# A nanobody on the loops of a DUF285 domain

The surface this nanobody covers is a stretch of loops near the N-terminus of a DUF285 domain-containing protein from the Mycoplasma mycoides group. It mixes aromatic side chains, positive charges and exposed backbone.

Target: MSKVKSLYNTFAGAVSFNRNISNWVTSNVENMQGTFSRAKSFSQNLSKWDVKKVIITKDFNKEVQNTFGNENLPKFNISITYSK

Starting nanobody: QVQLVESGGGLVQPGGSLRLSCAASGFTISSNIVNWYRQVPGQGLEWVTSIFTDGETFYADSVKGRFTVSRDNPKSTVSLQMNSLKPEDTGVYYCMAFNPYSPEDTHWGQGTQVTVSS

Co-folded model of the target and the binder:
Amino acid sequence: MSKVKSLYNTFAGAVSFNRNISNWVTSNVENMQGTFSRAKSFSQNLSKWDVKKVIITKDFNKEVQNTFGNENLPKFNISITYSK
Amino acid sequence: QVQLVESGGGLVQPGGSLRLSCAASGFTISSNIVNWYRQVPGQGLEWVTSIFTDGETFYADSVKGRFTVSRDNPKSTVSLQMNSLKPEDTGVYYCMAFNPYSPEDTHWGQGTQVTVSS
Repeated sequence: MSKVKSLYNTFAGAVSFNRNISNWVTSNVENMQGTFSRAKSFSQNLSKWDVKKVIITKDFNKEVQNTFGNENLPKFNISITYSK
Repeated sequence: QVQLVESGGGLVQPGGSLRLSCAASGFTISSNIVNWYRQVPGQGLEWVTSIFTDGETFYADSVKGRFTVSRDNPKSTVSLQMNSLKPEDTGVYYCMAFNPYSPEDTHWGQGTQVTVSS
């Protein structure tokens, strides 16, 4: 089975997390589902993340669109979708 | 050849303690961020804690003050000390390790059951 390159739920619910992770290598990541879902304090600028291979964005910033959105988001080629 | 294996789960009474271990085989864990998740059947994964390569730690509010994550890079292990356990801590606990500078090498454990029941 080939490896899935995934940040699935990596910081989901991490309400105090706000470490600068803008220098992470993301060029092979395909799945960013829920990565910052409910990450209420996160506000770092991820607009330089390489997201060319990302195909799953569901709930990426669920419940924190007002604090982690706009210009700080990765420049996804597809829309972020939300469950419910 | 590369594996990440959890151990240390079991049945405990409320207020008890368990120590989980997450052991890397075929690689050293020193370049990896390690996350712990837990899952109740029929629900999604819940992030519990992260430990970064420099030793900085982050915890879900529901476990702060009760759980402590630590790493032993020479032994390629990460441990999760769980104290003051509650029934709501019941679930399958997974560790996941990834290198933030080469994330295609993400590794998941198979999980270890923790049951907190009176």

All structures and binding effects here are inferred by computation, not observed. Numbering runs sequentially along each chain rather than by an antibody scheme. Each candidate is compared with the parent, the best design so far.

## The aromatic patch and its rim

What do F52L and E56S do? In the binder's CDR2, Phe52 rests against target Phe11, Phe17, Arg19 and Trp24, while Glu56 forms a salt bridge with Arg19.

Prediction: The candidate binds worse, with no reliable placement on the target. Losing both a ring and a charge pair may explain this.

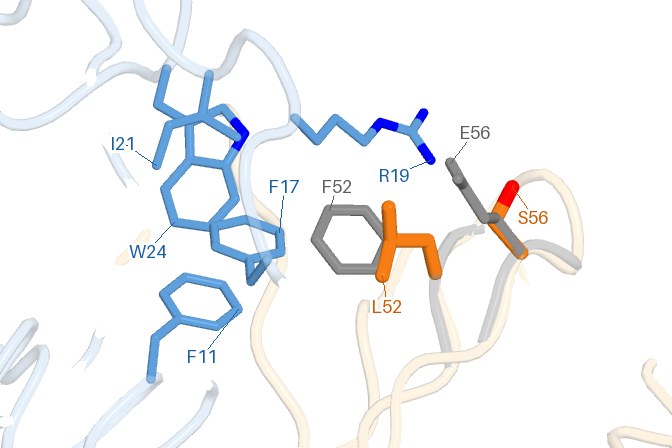
F52L and E56S overlaid on the parent's pose near target Phe11, Phe17, Arg19 and Trp24, with old side chains gray, new ones orange and target residues blue. Here and below, any dashes link polar atoms that lie close in one sampled model; the text follows the consensus of the predictions, so the two can differ.

How do I33Y and P100Y fare? Binder Ile33 (CDR1) and Pro100 (CDR3) both touch target Trp24, and Pro100 shares a backbone hydrogen bond with target Val25.

Prediction: The modelled interaction gets weaker, and the pose is uncertain. Two bulky rings may crowd Trp24.

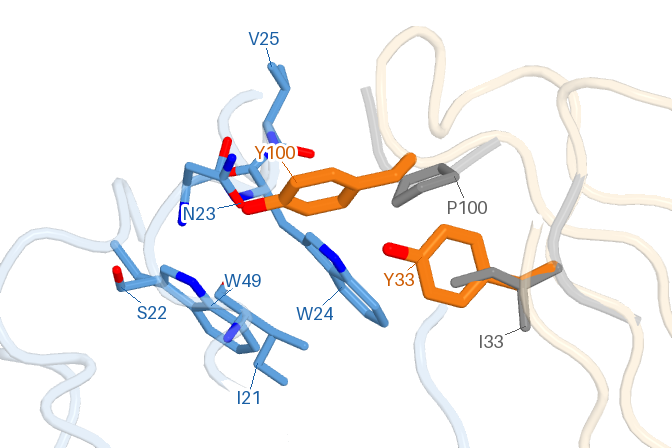
I33Y and P100Y overlaid on the parent's pose near target Asn23, Trp24 and Val25.

What about F52S with E104S? Binder Phe52 covers the target's aromatic patch, and CDR3's Glu104 lies against target Lys5.

Prediction: Binding is expected to be worse, and no clear pose emerges. Serine probably leaves the patch uncovered, though either substitution could contribute.

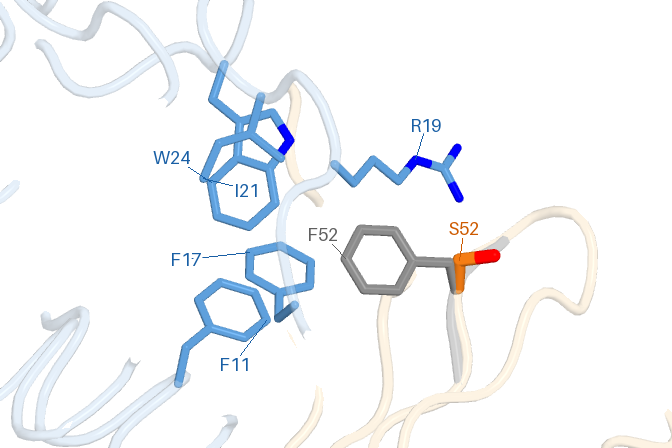
F52S overlaid on the parent's pose near target Phe11, Phe17, Arg19 and Trp24.

What happens with F52T and Y101D? Alongside the same Phe52, this changes binder Tyr101, which leans on target Asn23 and Val25.

Prediction: This pair binds worse, without a dependable pose. Small polar side chains likely cannot replace the surface of two rings.

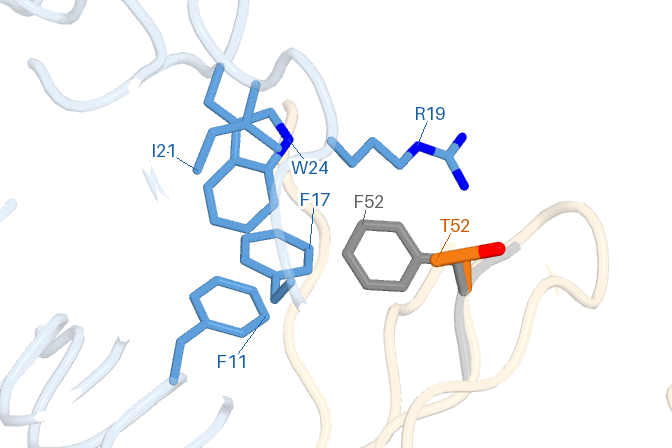
F52T overlaid on the parent's pose near target Phe11, Phe17, Arg19 and Trp24.

How does the binder respond to N35V and S50G? Its Asn35 (CDR1) hydrogen-bonds to the backbone of target Thr10, and its Ser50 (CDR2) grazes Thr10 and Phe11.

Prediction: The modelled interaction weakens and the placement is unresolved. Valine's side chain cannot make that hydrogen bond, and glycine may loosen the strand.

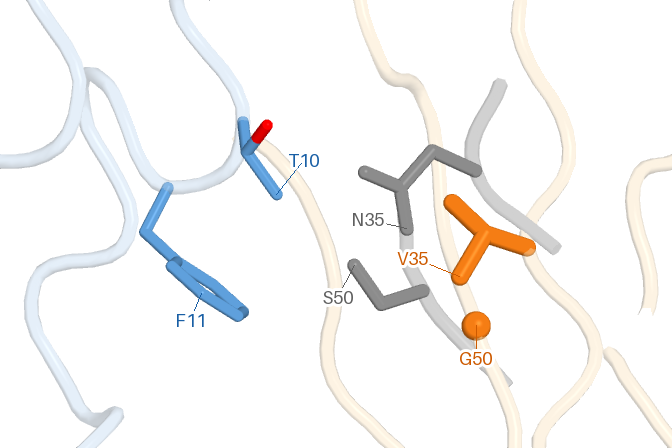
N35V and S50G beside target Thr10 and Phe11.

## The charged edges

What follows from D54H and T106M? Binder Asp54 (CDR2) forms a salt bridge with target Arg19, while Thr106 (CDR3) only brushes target Val4 and Ser6.

Prediction: The candidate binds worse and has no trustworthy pose. Histidine lacks the negative charge that suits arginine, a plausible cause.

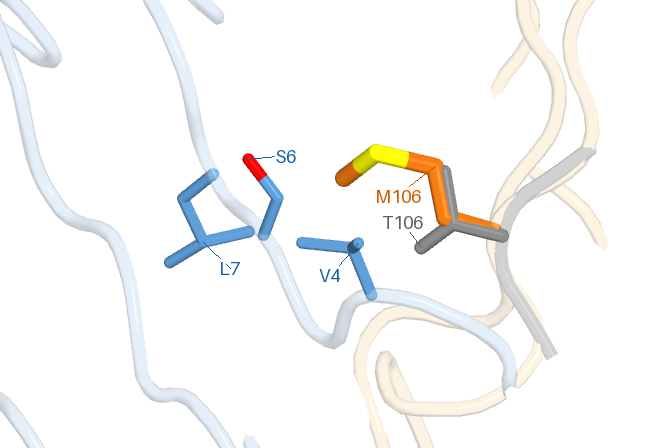
T106M overlaid on the parent's pose near target Val4, Ser6 and Leu7.

And D54S with D105K? Binder Asp54 pairs with target Arg19, and CDR3's Asp105 with target Lys3.

Prediction: The modelled interaction gets weaker, its geometry uncertain. Both acids are gone, and the new lysine may repel Lys3.

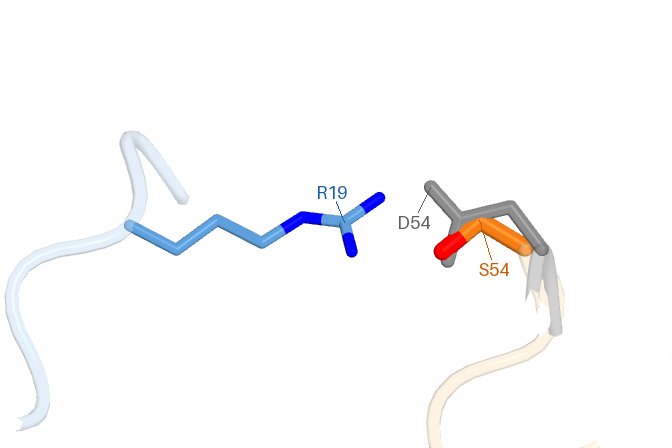
D54S overlaid on the parent's pose near target Arg19.

What do Y101F and D105P do? Binder Tyr101 contacts target Asn23 and Val25, and Asp105 makes the salt bridge to target Lys3.

Prediction: This candidate binds far better and becomes the parent. Phe101 lies against target Asn23 and Trp24, and Pro105 against Lys3. Binder Asn99 and Ser102 gain backbone hydrogen bonds to target Lys5, while binder Pro103 leaves target Val25. Dropping the hydroxyl and stiffening the loop may reseat CDR3, though their shares are unknown. The Lys3 salt bridge appears dispensable.

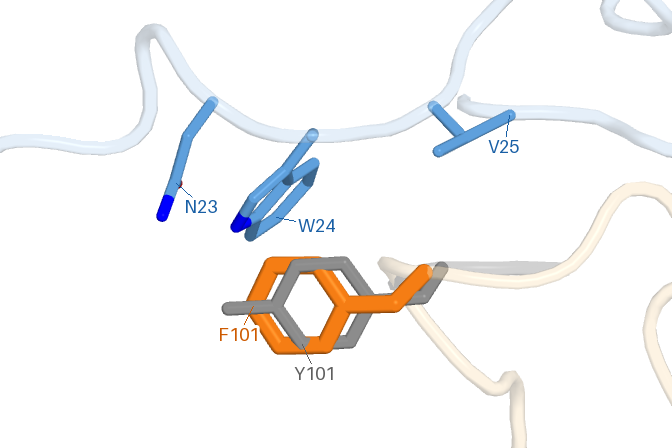
Y101F beside target Asn23, Trp24 and Val25.

## CDR2 and CDR3 around Trp24 and Asn28 of the target

How do F58Y and P103L fare? Binder Phe58 (CDR2) rests on target Phe17 and Arg19, and Pro103 now touches target Asn28.

Prediction: The modelled interaction gets stronger, so both substitutions carry forward. Tyr58 keeps the same partners, while Leu103 stays against Asn28 and adds a backbone hydrogen bond to it. Replacing proline frees a backbone NH, which may help, but Tyr58 could also contribute.

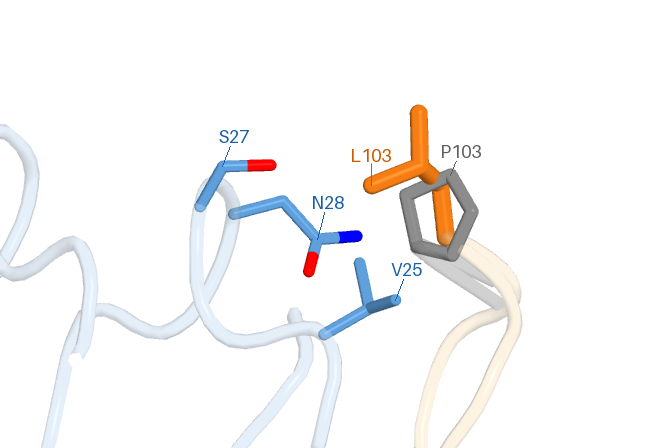
P103L beside target Val25, Ser27 and Asn28.

What about F52H with F101W? Binder Phe52 covers the aromatic patch, and Phe101 meets target Asn23 and Trp24.

Prediction: Binding is expected to be far worse, with no credible pose. Histidine may be too polar for the patch, and tryptophan too large for its place.

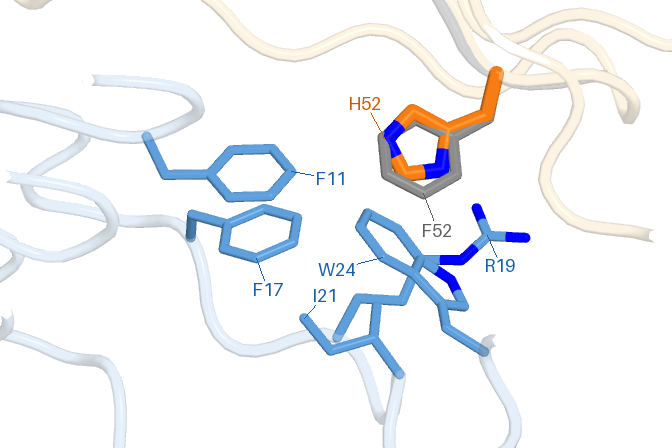
F52H overlaid on the parent's pose near target Phe11, Phe17, Arg19 and Trp24.

What happens with F52V and P100E? Binder Phe52 and Pro100 both contact target Trp24, and Pro100 bonds to the backbone of target Val25.

Prediction: The modelled interaction becomes much weaker, and the placement is unclear. Valine offers less surface, while glutamate likely brings unwelcome charge and flexibility beside Trp24.

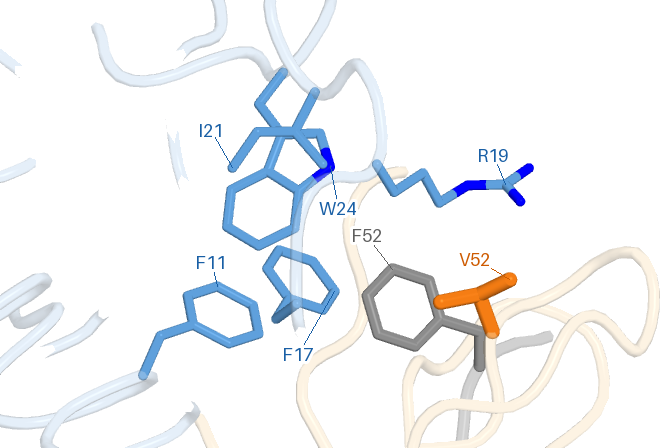
F52V beside target Phe11, Phe17, Arg19 and Trp24.

How does the binder respond to I33L and L103V? Its Ile33 touches target Trp24, and its Leu103 both contacts and hydrogen-bonds to target Asn28.

Prediction: The candidate binds better and is the new parent. Leu33 and Val103 keep those partners, although the bond to Asn28 disappears. Binder framework Tyr37 gains a hydrogen bond to the backbone of target Asn9, and CDR3's Phe98 reaches target Lys5. The reshaped side chains may let the whole face settle more closely.

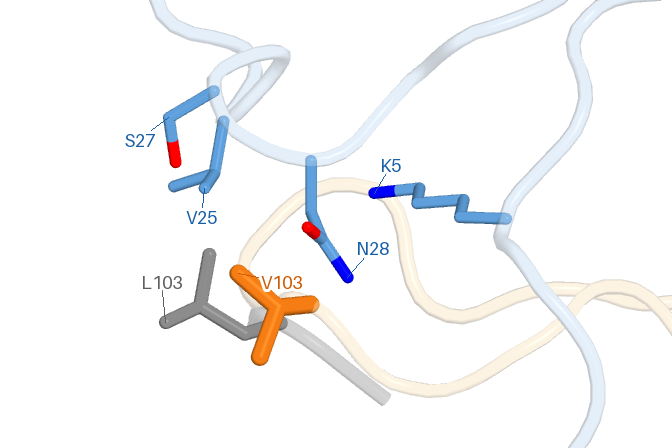
L103V beside target Lys5, Val25, Ser27 and Asn28.

What follows from V103L and T106D? Binder Val103 sits against target Asn28, and Thr106 now hydrogen-bonds to the backbone of target Ser6.

Prediction: The modelled interaction weakens, so the parent stays. Leu103 regains the Asn28 bond and touches target Val25, while Asp106 keeps the Ser6 bond and meets target Lys5. However, binder Tyr37 loses its hold on target Asn9 and Thr10, suggesting that local gains come at the framework's expense.

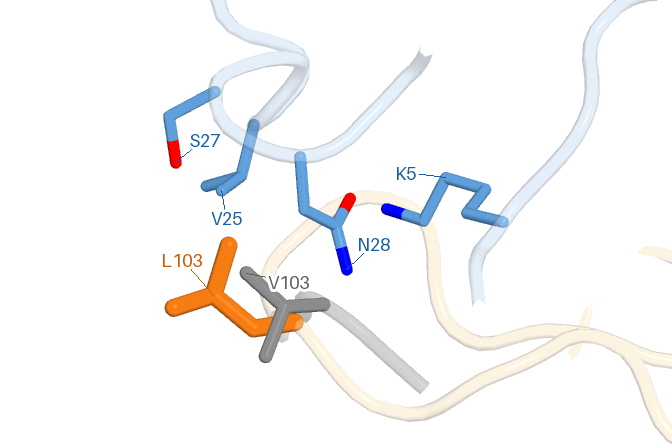
V103L beside target Lys5, Val25, Ser27 and Asn28.

## The supporting contacts around Arg19, Thr10 and Trp24 of the target

What do D54W and F101S do? Binder Asp54 pairs with target Arg19, and Phe101 lies against target Asn23 and Trp24.

Prediction: This pair binds far worse, and no convincing pose is found. Removing a salt bridge and a ring probably undermines two parts of the interface at once.

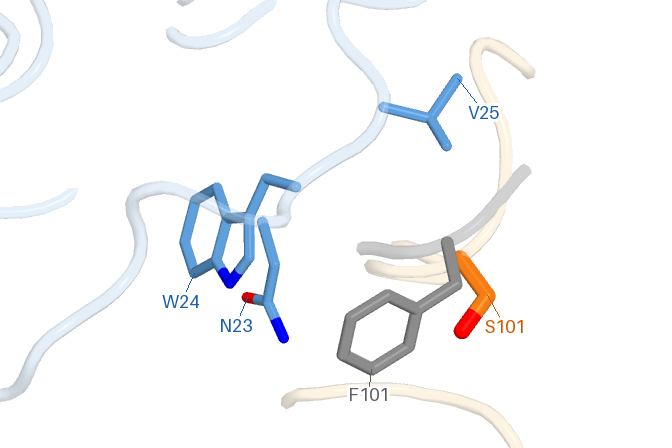
F101S overlaid on the parent's pose near target Asn23, Trp24 and Val25.

How do N35T and F101W fare? Binder Asn35 bonds to the backbone of target Thr10, and Phe101 contacts target Asn23 and Trp24.

Prediction: The modelled interaction gets weaker. Thr35 only skims Thr10, and Trp101 keeps Asn23 but loses Trp24. Binder Tyr37 loses its bond to target Asn9, and Phe98 leaves Thr10. New contacts from binder Leu45, Trp47 and Val103 to target Tyr8, Gly13 and Asn28, respectively, do not compensate. Threonine may be too short and tryptophan too broad. A pose survives with Trp101 here, hinting that His52 contributed to the earlier loss.

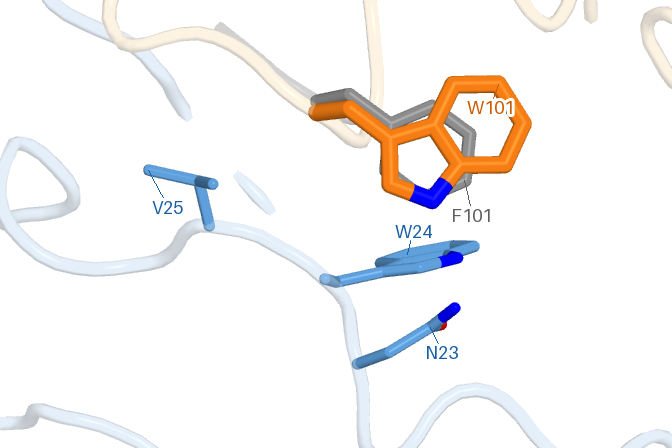
F101W beside target Asn23, Trp24 and Val25.

What about F98H with P100R? Binder Phe98 spans target Lys5, Leu7, Thr10 and Trp24, while Pro100 meets Trp24 and the backbone of Val25.

Prediction: The candidate binds far worse and cannot be placed with confidence. Polar and charged groups likely suit this nonpolar contact poorly.

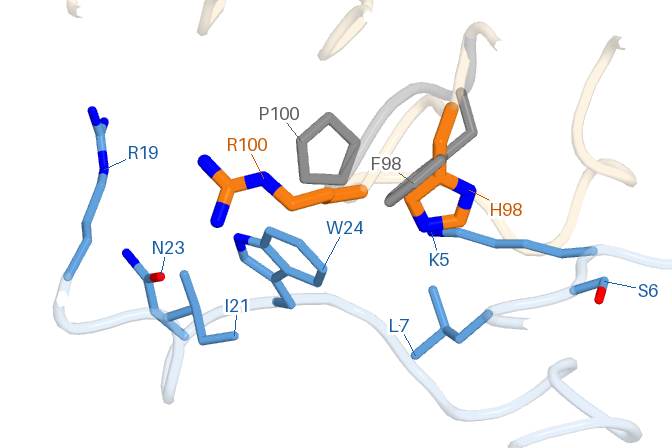
F98H and P100R overlaid on the parent's pose near target Lys5, Leu7 and Trp24.

## The whole interface

The best design carries I33L, F58Y, Y101F, P103V and D105P. It is predicted to bind far better than the starting nanobody, with moderate confidence in the modelled interface.

Final nanobody: QVQLVESGGGLVQPGGSLRLSCAASGFTISSNLVNWYRQVPGQGLEWVTSIFTDGETYYADSVKGRFTVSRDNPKSTVSLQMNSLKPEDTGVYYCMAFNPFSVEPTHWGQGTQVTVSS

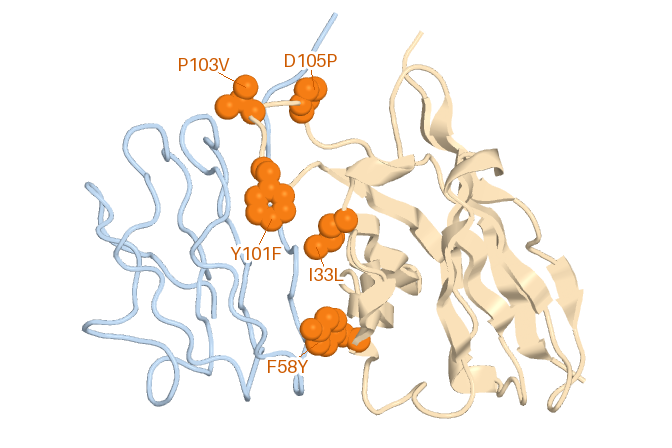
The final complex, with the target pale blue, the binder pale orange and side chains that differ from the start as orange spheres.

Because substitutions come in pairs, single-position preferences remain inferences. The predictions favor a nonpolar enclosure for target Trp24, built from binder Leu33, Phe52, Phe98, Pro100 and Phe101. They also favor an aromatic at binder 58 against target Phe17 and Arg19, Asp54 paired with Arg19, and Asn35 and Tyr37 bonding to the target backbone at Asn9 and Thr10. Along CDR3, compact Val103 and Pro105 accompany backbone hydrogen bonds to target Lys5.

The predictions argue against replacing binder Phe52, Asp54, Pro100 or Asn35, since every candidate that does so fares worse. They also discourage small polar residues or tryptophan at 101, and extra CDR3 contacts that cost Tyr37 its grip.